Nanobody design against a DUF6626 family protein

A phenylalanine on a helix sits in the middle of the binding site on this target, a DUF6626 family protein from Sphingomonadaceae. Leucines and alanines lie to one side of it, and an isoleucine and a proline-containing loop to the other. The binder is a 112-residue nanobody. All structures and binding effects here come from computation and may not hold in an experiment.

Target sequence: MIVDDIYTFFRAVGATSSHAQFSVQHMGHSRRYYDYLRCSRAQPNVRAVLRLALTLLDMALDSDLTPDQNRRASGLGKRAFAYVIRRCRPNHPSKR

Starting nanobody: EVQLVESGGGLVQAGGSLRLSCVASGIILGLRMIAWYRQPPGNERDWVATIVGIFEIYADSVKGRFTVSRDNAKNTLYLQMNSLEPEDTATYYCWDWNRAIWGQGTLVTVSS

This is the structural model for those sequences.
């Protein structure tokens, strides 16, 4: 699950310290949301994954991270954006 | 008036290559989130590739075979398609998320 790989990376770089912090600060959900996803195997909310993707895009350019960490952030960020794009469909044109 | 115009489609044998272009007018591509979609015969439009900031992002079915790129001087988005398969047969469209507009499409036919 993409969210598990992102959590593991955020732990490794010090971006989060717990499931609860990850849920609230990075995904914008309740303290138990990440635990819920792990237990239920539910698809993560698109908004939550978009927040993670935006953070990873920043980390890919962050000079305080090592080049290896930047590359890992980039790989995860691309996967997270792909998830969002696949779940978002272009809407009917509304140009009037 | 804002327009996206695709070109470069055609008939190609399996294993071949094509390069599609999407020329924008009435807007400046810059760092806009513009994407390639495709519509196989009788099917819905499926996402193919997009650029978001520095990320080039691909659907799993085309990863490693297709490359998306942008030339801001020509206000053009490109899709380089290599190792084409019959399943890649579709009308290819570019889509601008900001203005919610589609291009007219360019037909790609891959023969076996």
């Amino acid at each position: 699950m993409i969210v598990d790989d992102i959590y593991t990376f955020f732990r490794a770089v010090g971006a989060t310290s717990s499931h609860a912090q990850f849920s609230v600060q990075h995904m914008g959900h309740s303290r138990r949301y990440y635990d819920y996803l792990r237990c239920s195997r539910a698809q993560p909310n698109v908004r939550a994954v978009l927040r993670l993707a935006l953070t990873l895009l920043d980390m890919a350019l962050d000079s305080d991270l090592t080049p290896d960490q930047n590359r890992r952030a980039s790989g995860l960020g691309k996967r997270a954006f792909a998830y969002v794009i696949r779940r978002c469909r272009p809407n009917h044109p509304s140009k009037r | 008036e804002v327009q996206l115009v695709e070109s470069g489609g055609g008939l190609v044998q399996a294993g071949g290559s094509l390069r599609l272009s999407c020329v924008a007018s009435g807007i400046i591509l810059g760092l806009r989130m513009i994407a390639w979609y495709r519509q196989p015969p009788g099917n819905e439009r499926d996402w193919v590739a997009t650029i978001v900031g520095i990320f080039e992002i691909y659907a799993d079915s085309v990863k490693g075979r297709f490359t998306v790129s942008r030339d801001n001087a020509k206000n053009t988005l490109y899709l380089q398609m290599n190792s084409l398969e019959p399943e890649d047969t579709a009308t290819y469209y570019c889509w601008d998320w900001n203005r919610a507009i589609w291009g007219q499409g360019t037909l790609v036919t891959v023969s076996s």

Residues are numbered sequentially along each chain, not by an antibody scheme. The central phenylalanine is target F81. At the start, the nanobody's CDR2 covers it with V52, F55 and I57, while binder M33, W47 and T50 meet target I85. Binder Y37, W95, W97 and W102 gather around P90 in the target's loop. Every substitution is in the nanobody, and each mutant is compared with the parent sequence, meaning the best design up to that point.

T50L, in CDR2, leaves predicted affinity about unchanged. Leucine rests against target I85 just as threonine does. Binder W97 also reaches I85 while M33 lets go of it, so the larger side chain seems to rearrange the packing without improving it. The parent keeps T50.

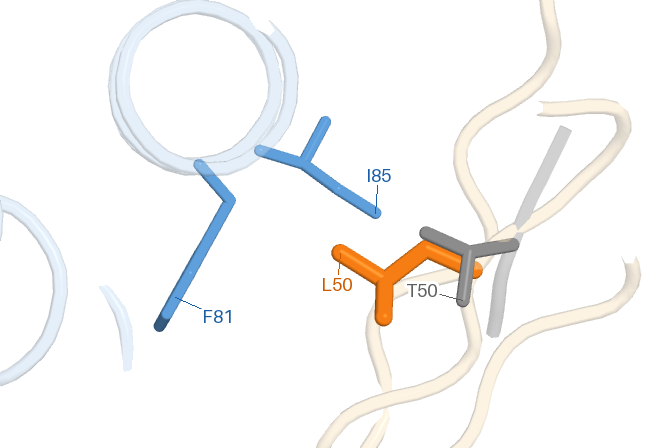
T50L beside target F81 and I85, with the old side chain in gray, the new one in orange and target residues in blue. The close-ups each come from a single predicted structure, whose polar contacts are dashed; some don't hold up in repeat predictions, and the text doesn't count them.

V52H, also in CDR2, underperforms badly in silico. Valine lies against the ring of target F81, whereas the histidine mutant cannot be placed reliably on the target. A bulkier, polar ring probably fits poorly in this hydrophobic spot.

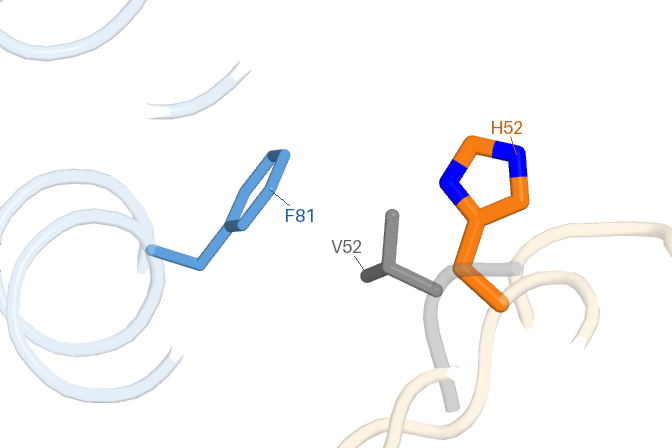
V52H near target F81, with the mutant overlaid on the earlier design's pose.

With T50D, computed binding goes down. The threonine's contact with target I85 gives way to an uncertain binding mode. Since leucine is tolerated here, the likely problem is the cost of stripping water from a negative charge next to a hydrocarbon side chain.

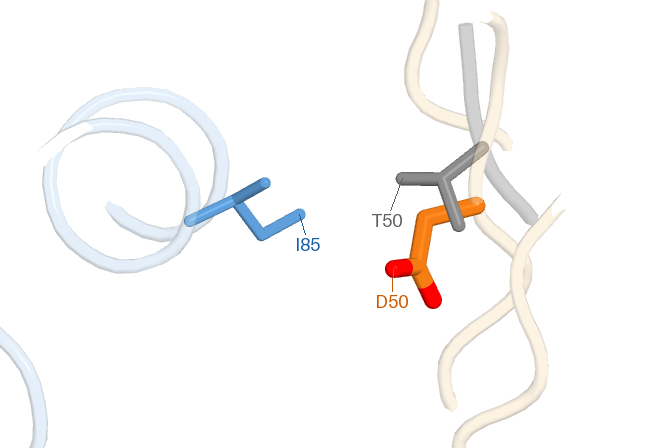
T50D and target I85.

The predicted effect of combining F55Y and I57H in CDR2 with A100L in CDR3 is negative. In the parent, F55 lies among target L57, A60, S74, G77, K78 and F81, I57 touches K78, F81 and A82, and A100 has no steady partner. The mutant has no dependable pose. Both CDR2 substitutions bring polar groups into largely nonpolar packing, but their effects cannot be separated.

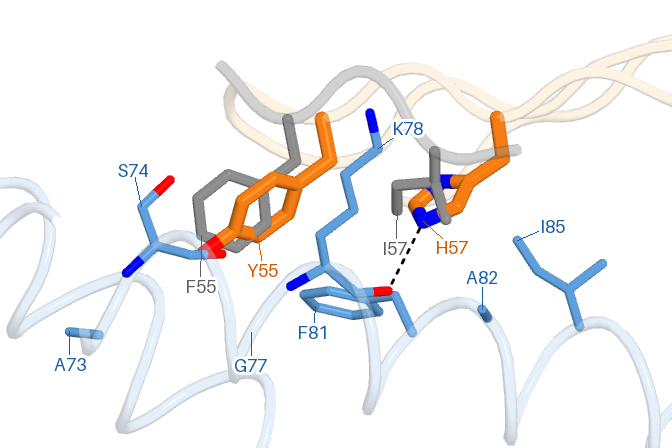
F55Y and I57H with target S74, G77, K78, F81, A82 and I85.

For the CDR2 triple mutant I54M, F55Y and Y58S, predicted affinity decreases sharply. I54 normally touches target L61, while Y58 makes no lasting contact, and the mutant's position on the target is unresolved. F55Y is shared with the previous mutant, which makes its hydroxyl a suspect, though it is never tested alone.

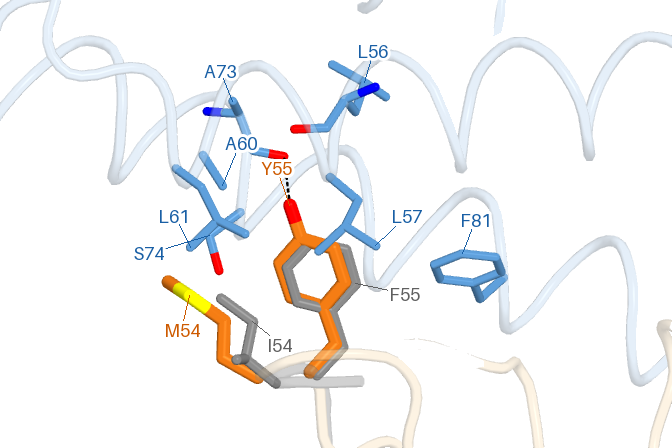
F55Y and I54M with target L56, L57, A60, L61, S74 and F81.

V52T, I54L and Y58F together have a strongly negative predicted effect. These look conservative, yet no convincing complex emerges. Threonine puts a hydroxyl where valine meets target F81, and leucine moves the branch point of the side chain facing target L61. Either could matter, as could the change at 58.

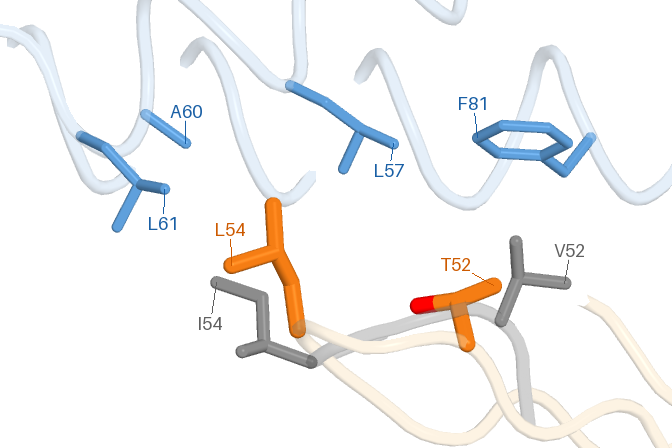
I54L and V52T near target L57, A60, L61 and F81.

I54P outperforms the parent in silico. Isoleucine touches only target L61, while proline lies against both target L57 and L61. Its compact ring appears to suit this pair of leucines, and its restricted backbone may also steady the CDR2 turn. This mutant becomes the parent sequence.

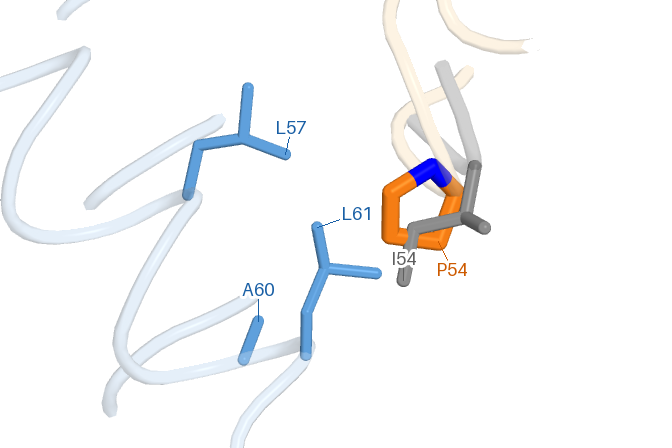
I54P with target L57, A60 and L61.

Computed binding goes down with I57L. The binder's new leucine touches target K78, F81 and A82, as isoleucine does, and the only loss is between binder W97 and target R89. The contacts explain little, although the two isomers may differ in how closely they fit the helix.

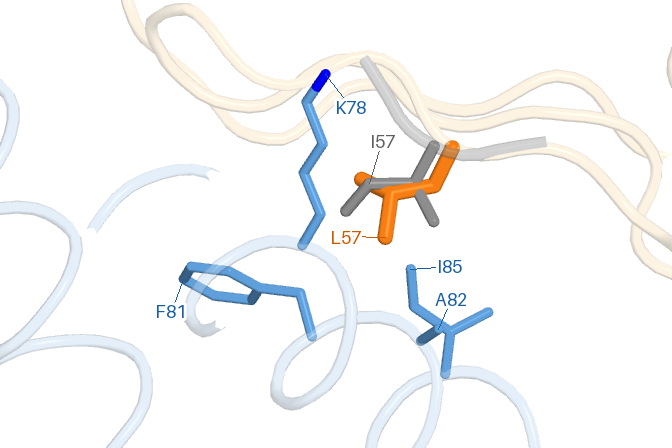
I57L against target K78, F81, A82 and I85.

T50Q causes a large decrease in predicted affinity. Threonine sits against target I85, but with glutamine the model settles on no clear arrangement. Taken with aspartate and leucine, this suggests that the position accepts extra hydrocarbon more readily than an amide or a charge.

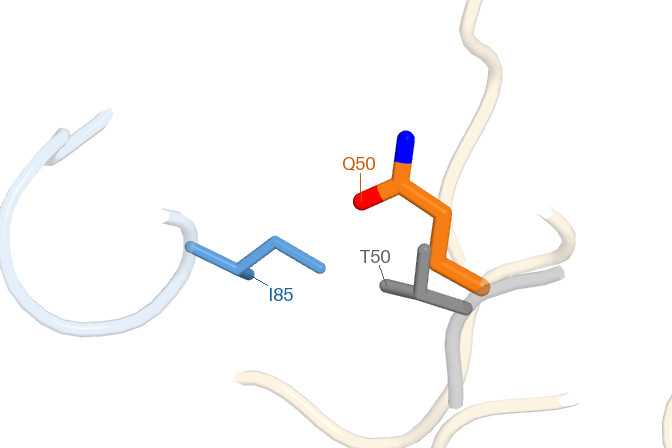
T50Q next to target I85.

The predicted effect of V52I is negative. Isoleucine keeps valine's contact with target F81, but binder M33, which touches that ring in the current parent, no longer does. Even one added carbon may crowd the packing, in keeping with the result for histidine.

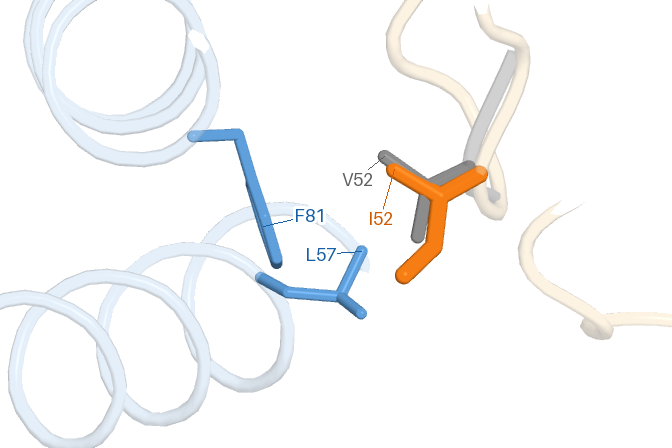
V52I with target L57 and F81.

A mutant carrying L31M in CDR1 with I57N and Y58W in CDR2 underperforms by a wide margin in silico, and its docking is uncertain. In the parent, L31 only grazes target L61 and Y58 has no stable contact. Replacing I57 with a polar amide against target K78, F81 and A82 is a plausible cause, but it is not isolated.

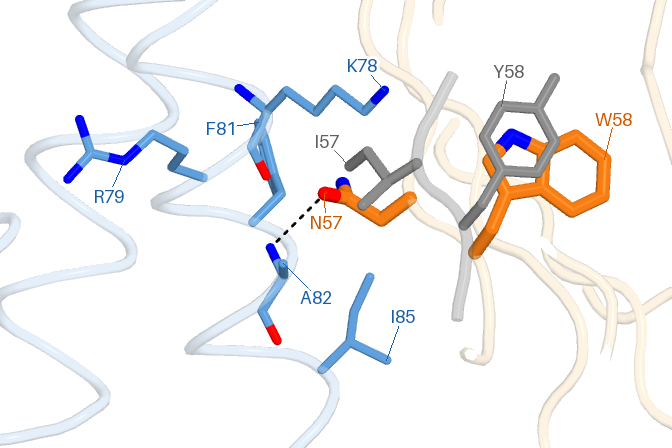
I57N and Y58W near target K78, R79, F81, A82 and I85.

With M33F and I34V in CDR1 and F55W in CDR2, predicted affinity increases. W55 keeps the partners of F55, extends to target L56 and hydrogen bonds to target S74. Target G77 has no side chain, which probably leaves room for the larger indole. F33 retains methionine's contact with target F81 but not with I85, and position 34 stays off the interface. Binder I57 and W97 lose some packing. The tryptophan is an appealing explanation, but the gain belongs to the set, and all three substitutions pass into the parent sequence.

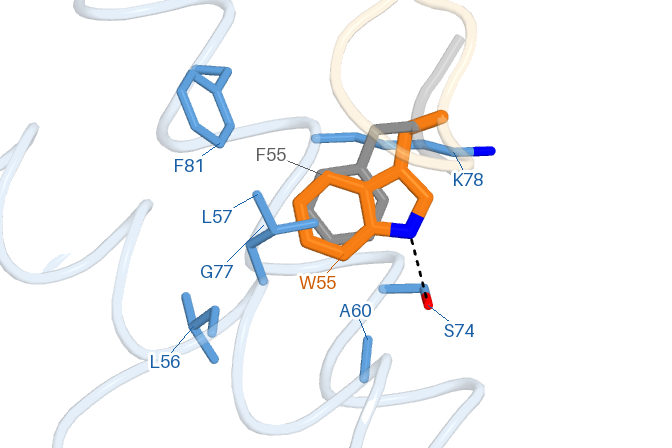
F55W among target L56, L57, A60, S74, G77, K78 and F81.

Computed binding goes up with L29D, in CDR1. Neither leucine nor aspartate makes steady contact with the target, so any effect is presumably indirect. Elsewhere, binder D60 forms a salt bridge with target R86, W47 packs against that arginine, and I57 returns to target F81. The contacts do not show how position 29 brings this about. D29 joins the parent sequence.

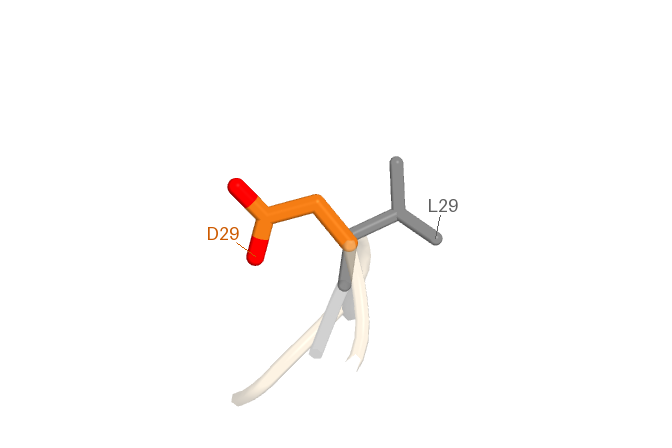
L29D, with no target residue close enough to be drawn.

I57T has a large negative predicted effect. Threonine gives up isoleucine's hold on target K78, F81 and A82 and merely brushes I85. Binder W47, P54 and W55 each lose a contact, while new ones appear, including a salt bridge from binder R32 to target D58. The nanobody seems to shift when this side chain becomes smaller and more polar.

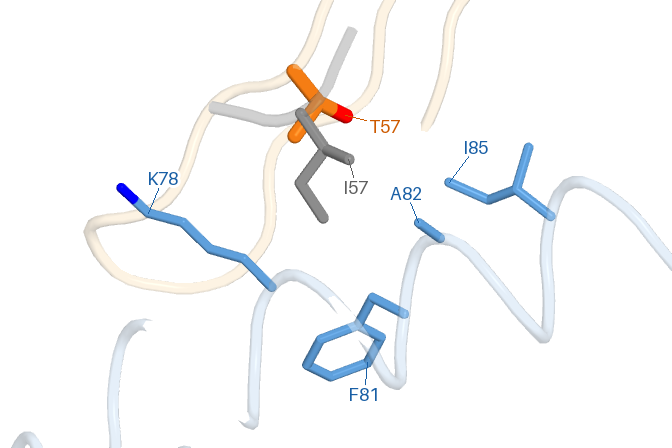
I57T with target K78, F81, A82 and I85.

T50A is roughly neutral in silico. Alanine hardly reaches target I85, which binder W97 now touches at the expense of target C88 and P90, and binder F33 moves from target F81 to L57. The threonine hydroxyl appears dispensable, but the parent stays as it is.

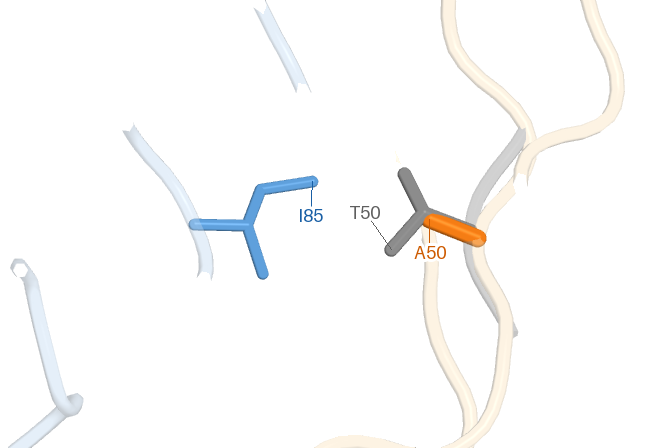
T50A beside target I85.

Predicted affinity decreases with W95I, in CDR3. Isoleucine still touches target P90, though binder W47 loses target R86. Proline rings pack well on aromatic faces, so a smaller aliphatic side chain may make a poorer version of the same contact.

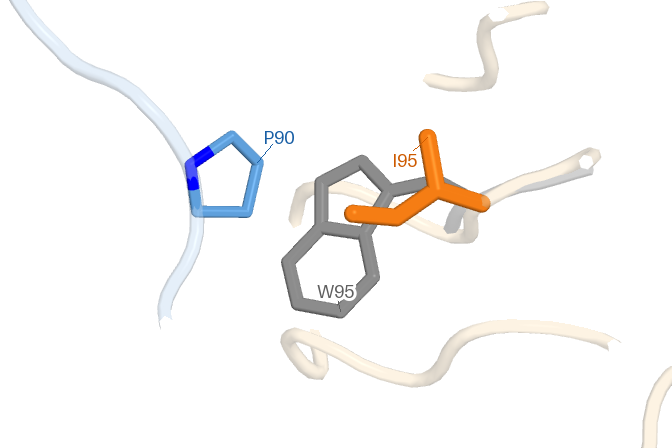
W95I at target P90.

Computed binding goes down steeply with I57M. Methionine holds on to target F81 but not K78 or A82. Binder R45 picks up target P93, while P54 loses target L57, and both W47 and D60 lose target R86. Alongside leucine and threonine, this suggests that position 57 needs isoleucine's shape as well as its hydrophobicity.

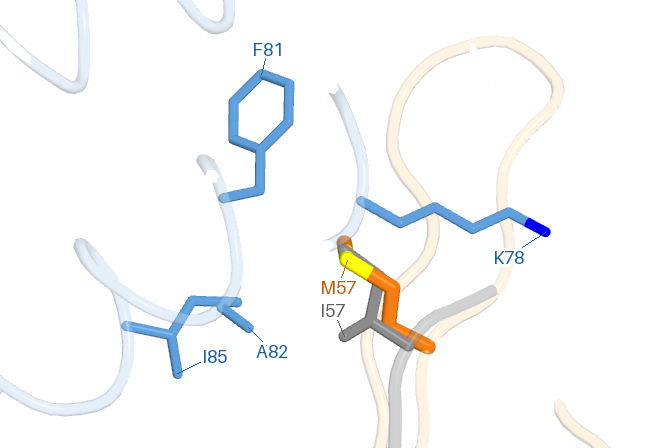
I57M facing target K78, F81, A82 and I85.

F33L, T50P and Y58R in combination fall far below the parent in silico, with no trustworthy pose. They remove an aromatic ring from target F81, put proline into the strand facing target I85, and add a positive charge where Y58 skims target R86. Lost packing, backbone distortion and charge repulsion are all possible causes.

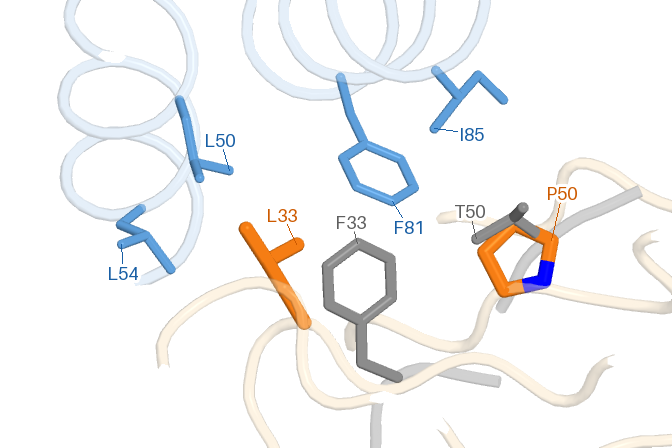
Binder F33L and T50P with target L50, L54, F81 and I85.

The best design overall carries L29D, M33F, I34V, I54P and F55W. It far outperforms the starting nanobody in silico, and its interface is modelled with confidence.

Final nanobody: EVQLVESGGGLVQAGGSLRLSCVASGIIDGLRFVAWYRQPPGNERDWVATIVGPWEIYADSVKGRFTVSRDNAKNTLYLQMNSLEPEDTATYYCWDWNRAIWGQGTLVTVSS

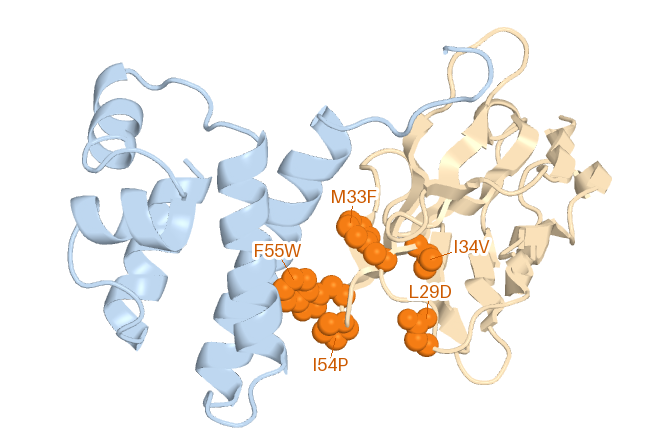
The final complex, with the target in pale blue, the binder in pale orange and the side chains that differ from the start as orange spheres.

The predictions favor closely fitted hydrophobic side chains around target F81: valine at binder position 52 and isoleucine at 57, where even similar residues underperform. Beside them, proline at 54 suits target L57 and L61. Tryptophan at 55, spanning the helical surface and hydrogen bonding to target S74, and phenylalanine at 33, on F81, are favored as part of a set with V34. Position 50, facing target I85, is more forgiving and accepts alanine, threonine or leucine. Away from the interface, aspartate is preferred to leucine at 29.

At the target's loop, the modelled interface surrounds P90 with the aromatic binder residues Y37, W95, W97 and W102, of which only W95 is tested. Untested polar contacts from the framework complete the site, with binder D60 pairing with target R86, R45 hydrogen bonding to target R89 and H92, and W102 to the backbone of target N91. The predictions argue against aspartate or glutamine at 50, added bulk at 52, replacing the isoleucine at 57, and trading the aromatic ring at 95 for isoleucine.